# A minibinder against a virion structural protein

The target is a virion structural protein.

Target sequence: MPGIAVCNIDSAGGTIRPSGNSTGFYKGNPIAVLGDPVDGHGRSPHNSANMVQASTKAFIKGVPIVLQGMSASCGHTATGRPDATSSG

Starting binder sequence: NLSRKEDAVMSYRSEKDGRMYYYSEEQLKIFMDTMNRFADEGKPFTLQEVLEEAMKEIERRNQ

This is the structural model for those sequences.
Amino acid sequence: MPGIAVCNIDSAGGTIRPSGNSTGFYKGNPIAVLGDPVDGHGRSPHNSANMVQASTKAFIKGVPIVLQGMSASCGHTATGRPDATSSG
Amino acid sequence: NLSRKEDAVMSYRSEKDGRMYYYSEEQLKIFMDTMNRFADEGKPFTLQEVLEEAMKEIERRNQ
């Protein structure tokens, strides 16, 4: 079962940074949500990536959370917290 | 246990019935406190398990 992706800890080629969620946290870091920017990690399109796939089940202020294996716009997929999992 | 959709700061599709449930800011705090307590205990857990445990506390507060 995929773990939740957490900003500042998890990556999709580059570190996922907080943008769309300021209220849901895992150990002091925001849970990653749809649209969160991904640090630059190469040439285009890796230098301007953001999360484009997210959960169909869990939403914070209407924005779905990112789970391990979900895609960034650059084609990389997210890592996740192995201890905190969700079925989708 | 459900908040009105327009007032919700968290929503979750239950695995039991497939319905979307909506939660208040207070209920989100209970959920997050529960999840982080489970993480501090150091064993694996699911978001569904967190929700089920958080609902017990929500119901206790409504008694």
């Amino acid at each position: 079962m995929p773990g939740i992706a957490v900003c500042n800890i998890d990556s999709a080629g580059g570190t996922i940074r907080p943008s769309g969620n300021s209220t849901g946290f895992y150990k002091g870091n925001p849970i990653a949500v749809l649209g969160d920017p991904v640090d630059g990690h190469g040439r285009s399109p890796h230098n301007s990536a953001n999360m484009v796939q997210a959960s169909t089940k869990a939403f914070i202020k209407g924005v779905p959370i990112v789970l391990q294996g979900m895609s960034a716009s650059c084609g990389h997929t997210a890592t996740g917290r192995p201890d905190a999992t969700s079925s989708g | 246990n459900l908040s009105r959709k327009e007032d919700a700061v968290m929503s979750y599709r239950s695995e039991k019935d497939g319905r979307m449930y909506y939660y208040s800011e207070e209920q989100l705090k209970i959920f997050m406190d529960t999840m982080n307590r489970f993480a501090d205990e150091g064993k694996p857990f699911t978001l569904q398990e967190v929700l089920e445990e958080a609902m017990k506390e929500i119901e206790r507060r409504n008694q």

All structures and effects on binding are computed rather than measured, with each design judged by how a model scores its interface.

## The binder's helices

D40Q, in the binder's first helix, is predicted to be tolerated. The aspartate only grazes target K27, and the glutamine makes no lasting contact, so the negative charge appears to contribute little. The starting sequence remains the best design so far.

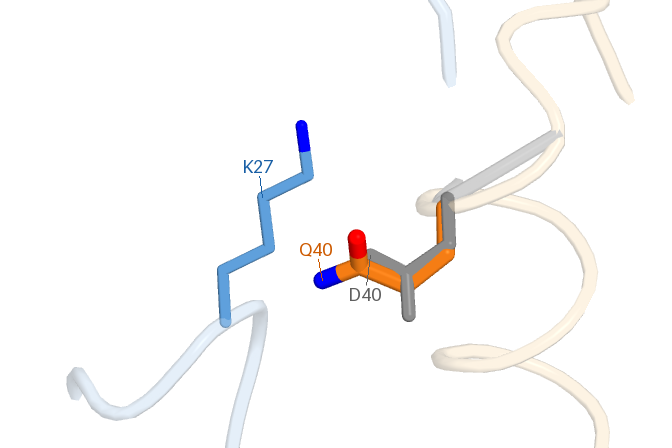
D40Q beside target K27, with the old side chain in gray, the new one in orange and target residues in blue. These views use one predicted model apiece and draw its polar contacts as dashes; some don't hold up in repeat predictions, and the text doesn't count them.

L47Y, in the second helix, is far inferior by the score. The leucine rests against target I4 and S86 and forms a backbone hydrogen bond with T85. Tyrosine keeps that bond and the I4 contact, but leaves S86 for target A58 and I65, while binder M35 loses target Y26. A large ring with a polar hydroxyl may fit poorly among these aliphatic side chains.

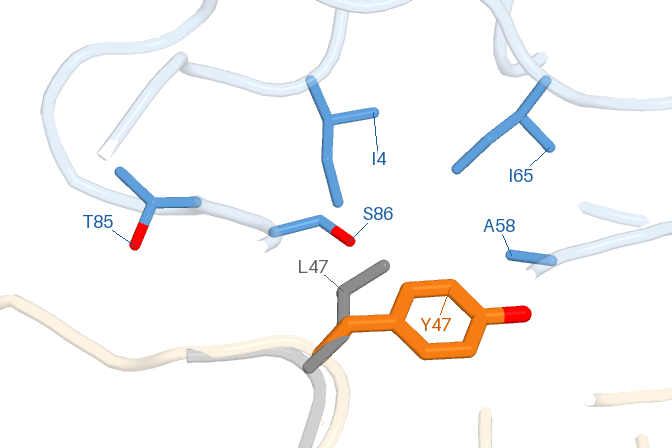
L47Y with target I4, A58, I65, T85 and S86.

The double mutant F45T/L47F is predicted to be damaging. In the loop between the helices, threonine preserves the backbone bonds to target D83 and T85 but gives up the phenylalanine's packing against D83 and A84. The new ring at 47 adds target A58 and I65 to the leucine's partners, the binder shifts, and its M35 again leaves target Y26. Either lost packing or crowding could be responsible.

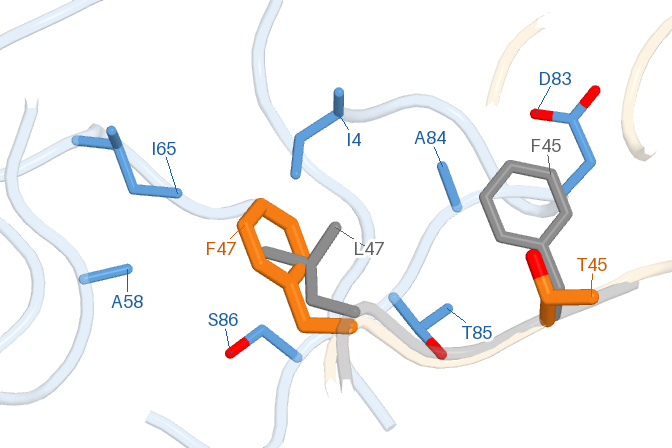
F45T/L47F with target I4, A58, I65 and D83 to S86.

## The first strand, the loops and the helix face

S11L/K43Y is also inferior by the score. Binder S11, in the first strand, pairs through its backbone with target F59; leucine maintains the pairing and adds side-chain contact with that residue. Loop position 43 merely brushes target D83 as either lysine or tyrosine. These contacts do not explain the decline.

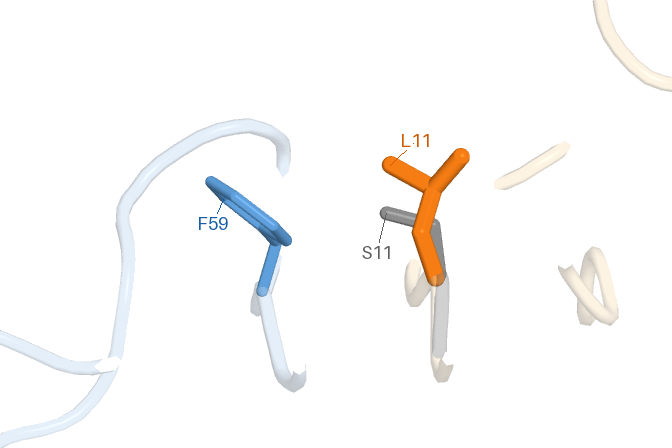
S11L beside target F59.

The score is essentially unchanged by M35F, in the first helix. Methionine lies against target Y26, whereas phenylalanine also reaches I4, I31 and A84. Binder M32 meanwhile exchanges target I31 for F25. This hydrophobic patch seems to have room for a ring without rewarding it, and the substitution is not kept.

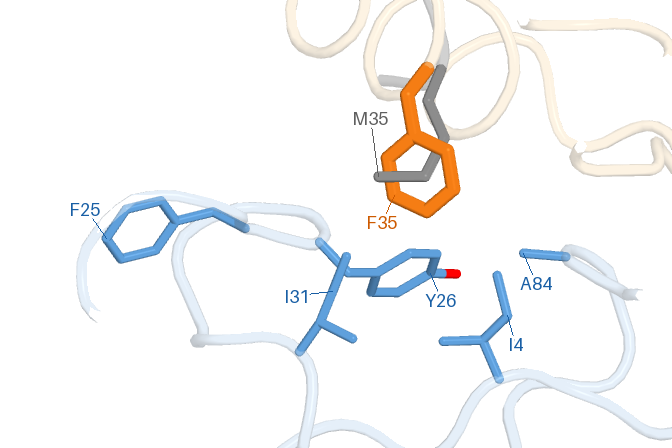
M35F among target I4, F25, Y26, I31 and A84.

For S11Y/E15S, the predicted effect is damaging. Tyrosine retains the strand pairing and lies across target F59 and G62. In the loop after the strand, serine keeps the glutamate's hydrogen bond to target S87 but loses its salt bridge to K57. The cost could come from either position, although this is the second inferior mutant with a larger residue at 11.

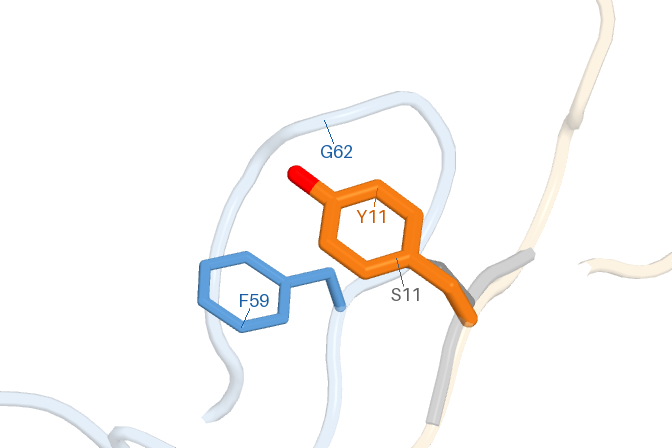
S11Y with target F59 and G62.

T46S, just before the second helix, is predicted to be neutral. Threonine packs against target M1, while serine, one methyl group smaller, makes only glancing contact with M1 and T85. That packing therefore seems dispensable.

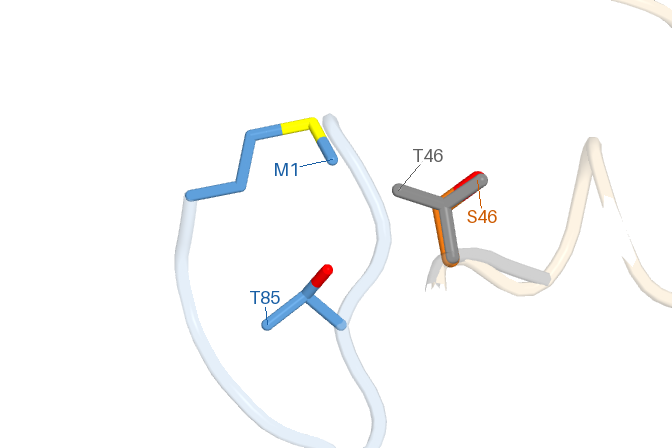
T46S near target M1 and T85.

By the score, E15Q/A39S is inferior to the best design so far. Glutamine still hydrogen-bonds to target S87 but lacks the charge for a salt bridge with K57. In the first helix, alanine's packing against target Y26 and K27 gives way to serine's hydrogen bonds with Y26, K27 and D83. A hydroxyl in a snug site must shed its water, so these bonds may bring no net gain.

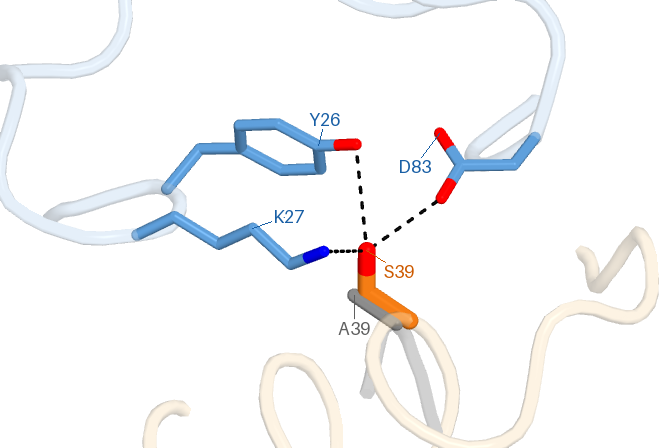
A39S with target Y26, K27 and D83.

E15H/P44K is predicted to be tolerated. Histidine loses both the salt bridge to target K57 and the hydrogen bond to S87, remaining only loosely near them. At loop position 44, proline skims target D83 and lysine skims P82 and D83. Unless the lysine compensates, the salt bridge matters little, which turns suspicion toward S11Y and A39S in the earlier pairs. The starting sequence still stands.

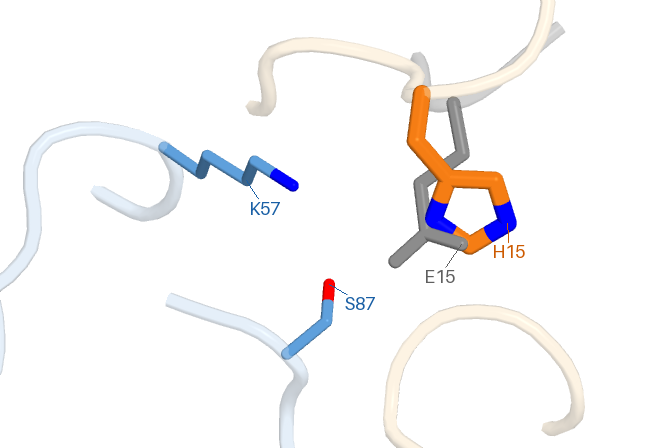
E15H near target K57 and S87.

## The strand pairing and the hydrophobic contacts

R13V, in the first strand, is superior by the score. Both arginine and valine pair with the backbone of target K57 and pack against that residue, and binder M32 gains contact with target F25. Valine's branched side chain favors strand geometry, and removing a positive charge beside a lysine may relieve repulsion; either could explain the gain. This mutant becomes the best design so far.

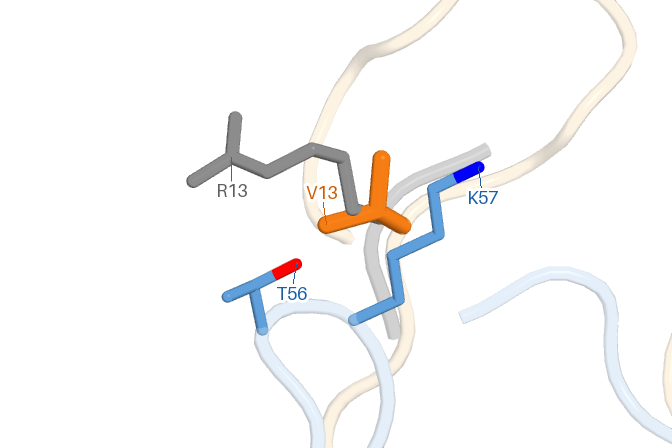
R13V beside target T56 and K57.

On this background, V9L/L47A is predicted to be damaging. Leucine at strand position 9 reproduces valine's backbone bond and packing with target K61. Alanine at 47 holds on to target T85 and S86 but no longer reaches I4, and binder L28 and M32 lose target T23 and F25, respectively. An underfilled site at 47 is a plausible cause, though V9L may contribute.

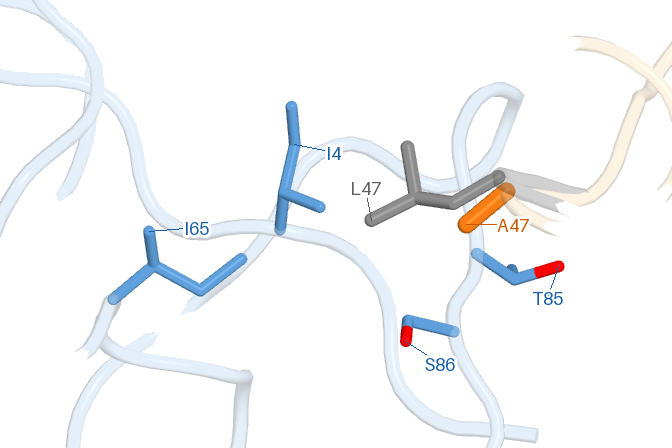
L47A with target I4, I65, T85 and S86.

M32I/A39L is predicted to be severely damaging, and the model cannot place this mutant on the target with confidence. Beforehand, binder M32 lies against target G24, F25 and I31, and binder A39 against Y26. Isoleucine branches close to the helix backbone and leucine needs much more room than alanine, so either might stop the first helix from seating. Without a reliable structure, this remains conjecture.

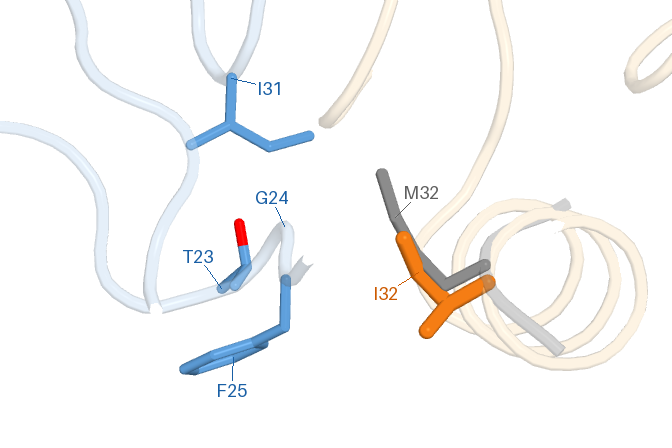
M32I, overlaid on the earlier design's pose, with target T23, G24, F25 and I31.

P44S/L47Y falls far below the best design so far by the score. Serine, like proline, hardly meets target D83. Tyrosine retains the leucine's contacts with target I4, T85 and S86 and again extends to A58 and I65. Since L47Y alone carries a similarly large penalty, it is the likely cause here.

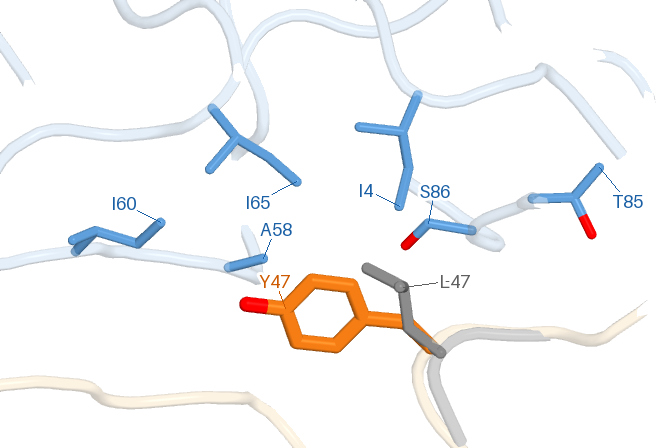
L47Y with target I4, A58, I60, I65, T85 and S86.

M35L makes no appreciable difference to the score. Leucine takes over methionine's contact with target Y26, although binder L28 loses target T23. Together with M35F, this suggests that several hydrophobic shapes serve at 35. Methionine is retained.

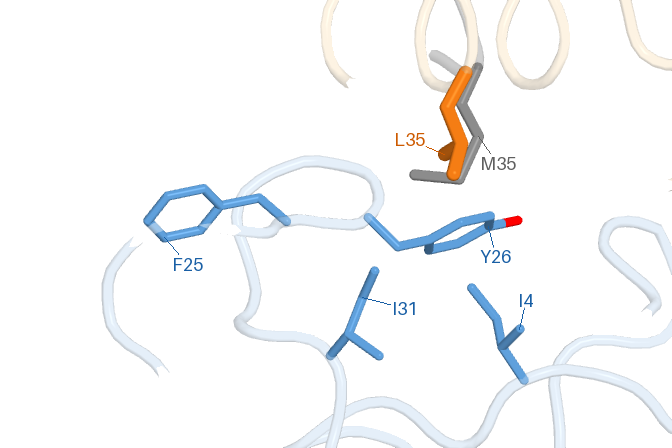
M35L among target I4, F25, Y26 and I31.

## The strands and the loop between the helices

The neighboring strand substitutions M10Y/S11F are predicted to be damaging. Methionine is only in faint contact with target F59, I60 and K61, whereas tyrosine packs against F59 and I60. Phenylalanine at 11 keeps the backbone pairing and also presses on target F59, while binder M20, in the second strand, loses F59 and binder M32 loses target F25. The new rings may displace existing packing instead of adding to it.

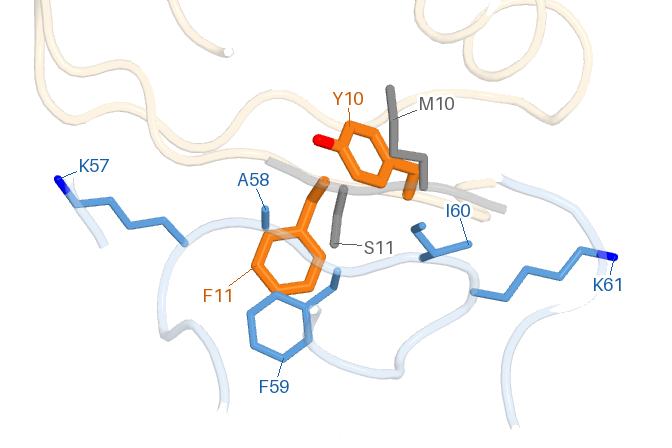
M10Y/S11F along target K57 to K61.

S11G/F45Q is likewise inferior by the score. Glycine preserves the bond to target F59, but its flexibility generally destabilizes strands. Glutamine keeps the backbone pairing with target D83 and T85 while losing the ring's packing on D83 and A84 and a further hydrogen bond to T85. Binder M35 gains target I4 and A84, and binder N36 packs against target K27, evidently without making up the deficit. The two substitutions cannot be separated.

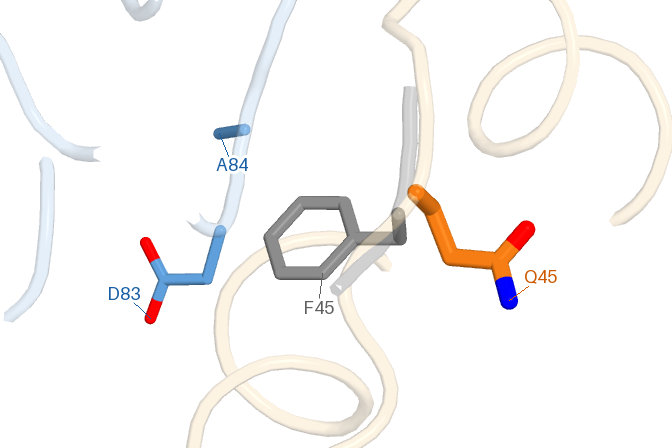
F45Q beside target D83 and A84.

The prediction for L28M/F45R is advantageous. In the first helix, methionine contacts target T23 as leucine does. Arginine loses the same contacts as glutamine at 45 and keeps the same backbone pairing; it forms no salt bridge with target D83, though a looser attraction is possible. Binder M35 reaches target I4 and A84, and binder Y12 gains target K57, while binder M32 loses target F25. The contacts single out neither substitution, but they show that a ring at 45 is not essential. Both are carried into the best design so far.

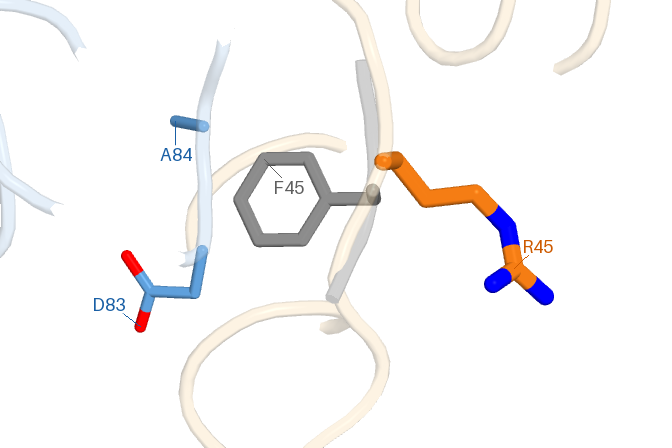
F45R beside target D83 and A84.

V9W/M20Y proves inferior by the score. Tryptophan keeps valine's backbone bond and packing with target K61 and adds T23, while tyrosine replaces methionine against target F59. With no contact lost, the reason is unclear, although the rigid rings may fit less comfortably.

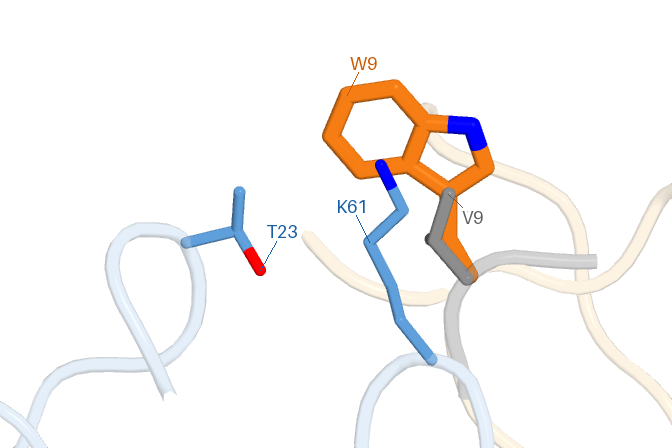
V9W with target T23 and K61.

S14D/R45F is predicted to be advantageous. Neither serine nor aspartate at strand position 14 has a persistent target contact. The restored phenylalanine regains packing against target D83 and A84 and the extra hydrogen bond to T85. Binder M28 now reaches target I60 and binder A39 packs against target K27, while the recent gains of binder Y12 and M35 disappear. The ring may account for the improvement, but aspartate could act indirectly through charge. Both substitutions are kept.

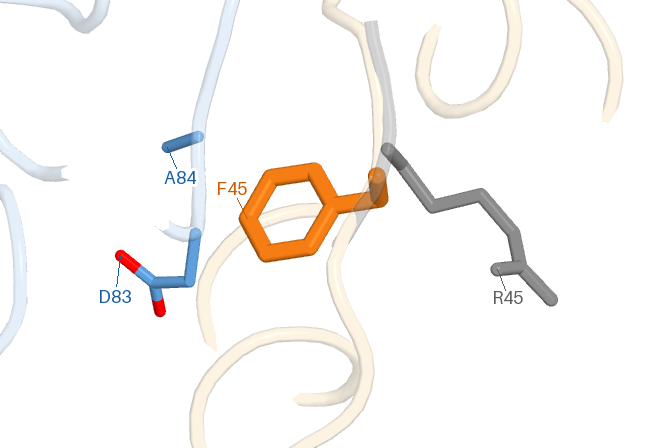
R45F beside target D83 and A84.

## The complete interface

This last mutant is the best design overall. It differs from the start by R13V/S14D/L28M, is far superior to it by the score, and has a confidently predicted interface.

Final binder sequence: NLSRKEDAVMSYVDEKDGRMYYYSEEQMKIFMDTMNRFADEGKPFTLQEVLEEAMKEIERRNQ

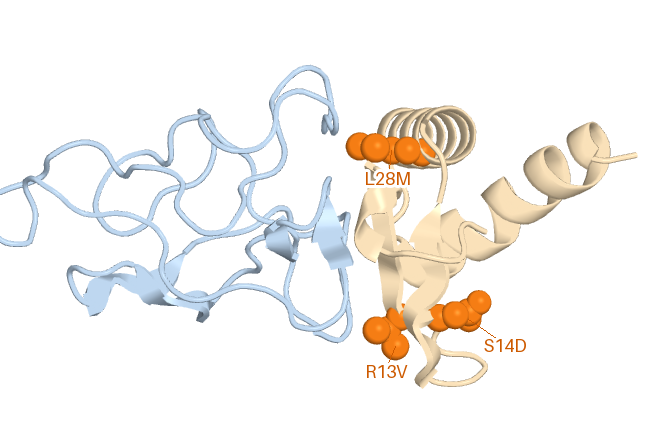
The final complex, with the target in pale blue, the binder in pale orange and side chains that differ from the start as orange spheres.

The predictions favor a binder held by two stretches of backbone pairing: binder positions 9, 11 and 13 with target K61, F59 and K57, and binder 45 and 47 with target D83 and T85. Along the strand, they favor valine at 9 and 13 and serine at 11, with binder Y12 against target A58 and binder M20 against target F59. Every mutant that replaces S11 is inferior, although each also carries another substitution.

In the first helix, the favored arrangement places methionine at 28 against target T23 and I60, methionine at 32 against G24 and I31, a hydrophobic residue at 35 against Y26, and a small alanine at 39 against Y26 and K27. Binder N36 hydrogen-bonds to the backbone of target F25 and K27. Phenylalanine suits position 45, though arginine is workable, and position 47 appears to need leucine's intermediate, aliphatic bulk against target I4 and S86. Binder positions 15, 40, 44 and 46 seem more permissive.

The predictions argue most clearly against tyrosine at 47 and the M32I/A39L combination, and more tentatively against crowding the strands with large side chains. On this target, additional contacts alone do not imply stronger predicted binding.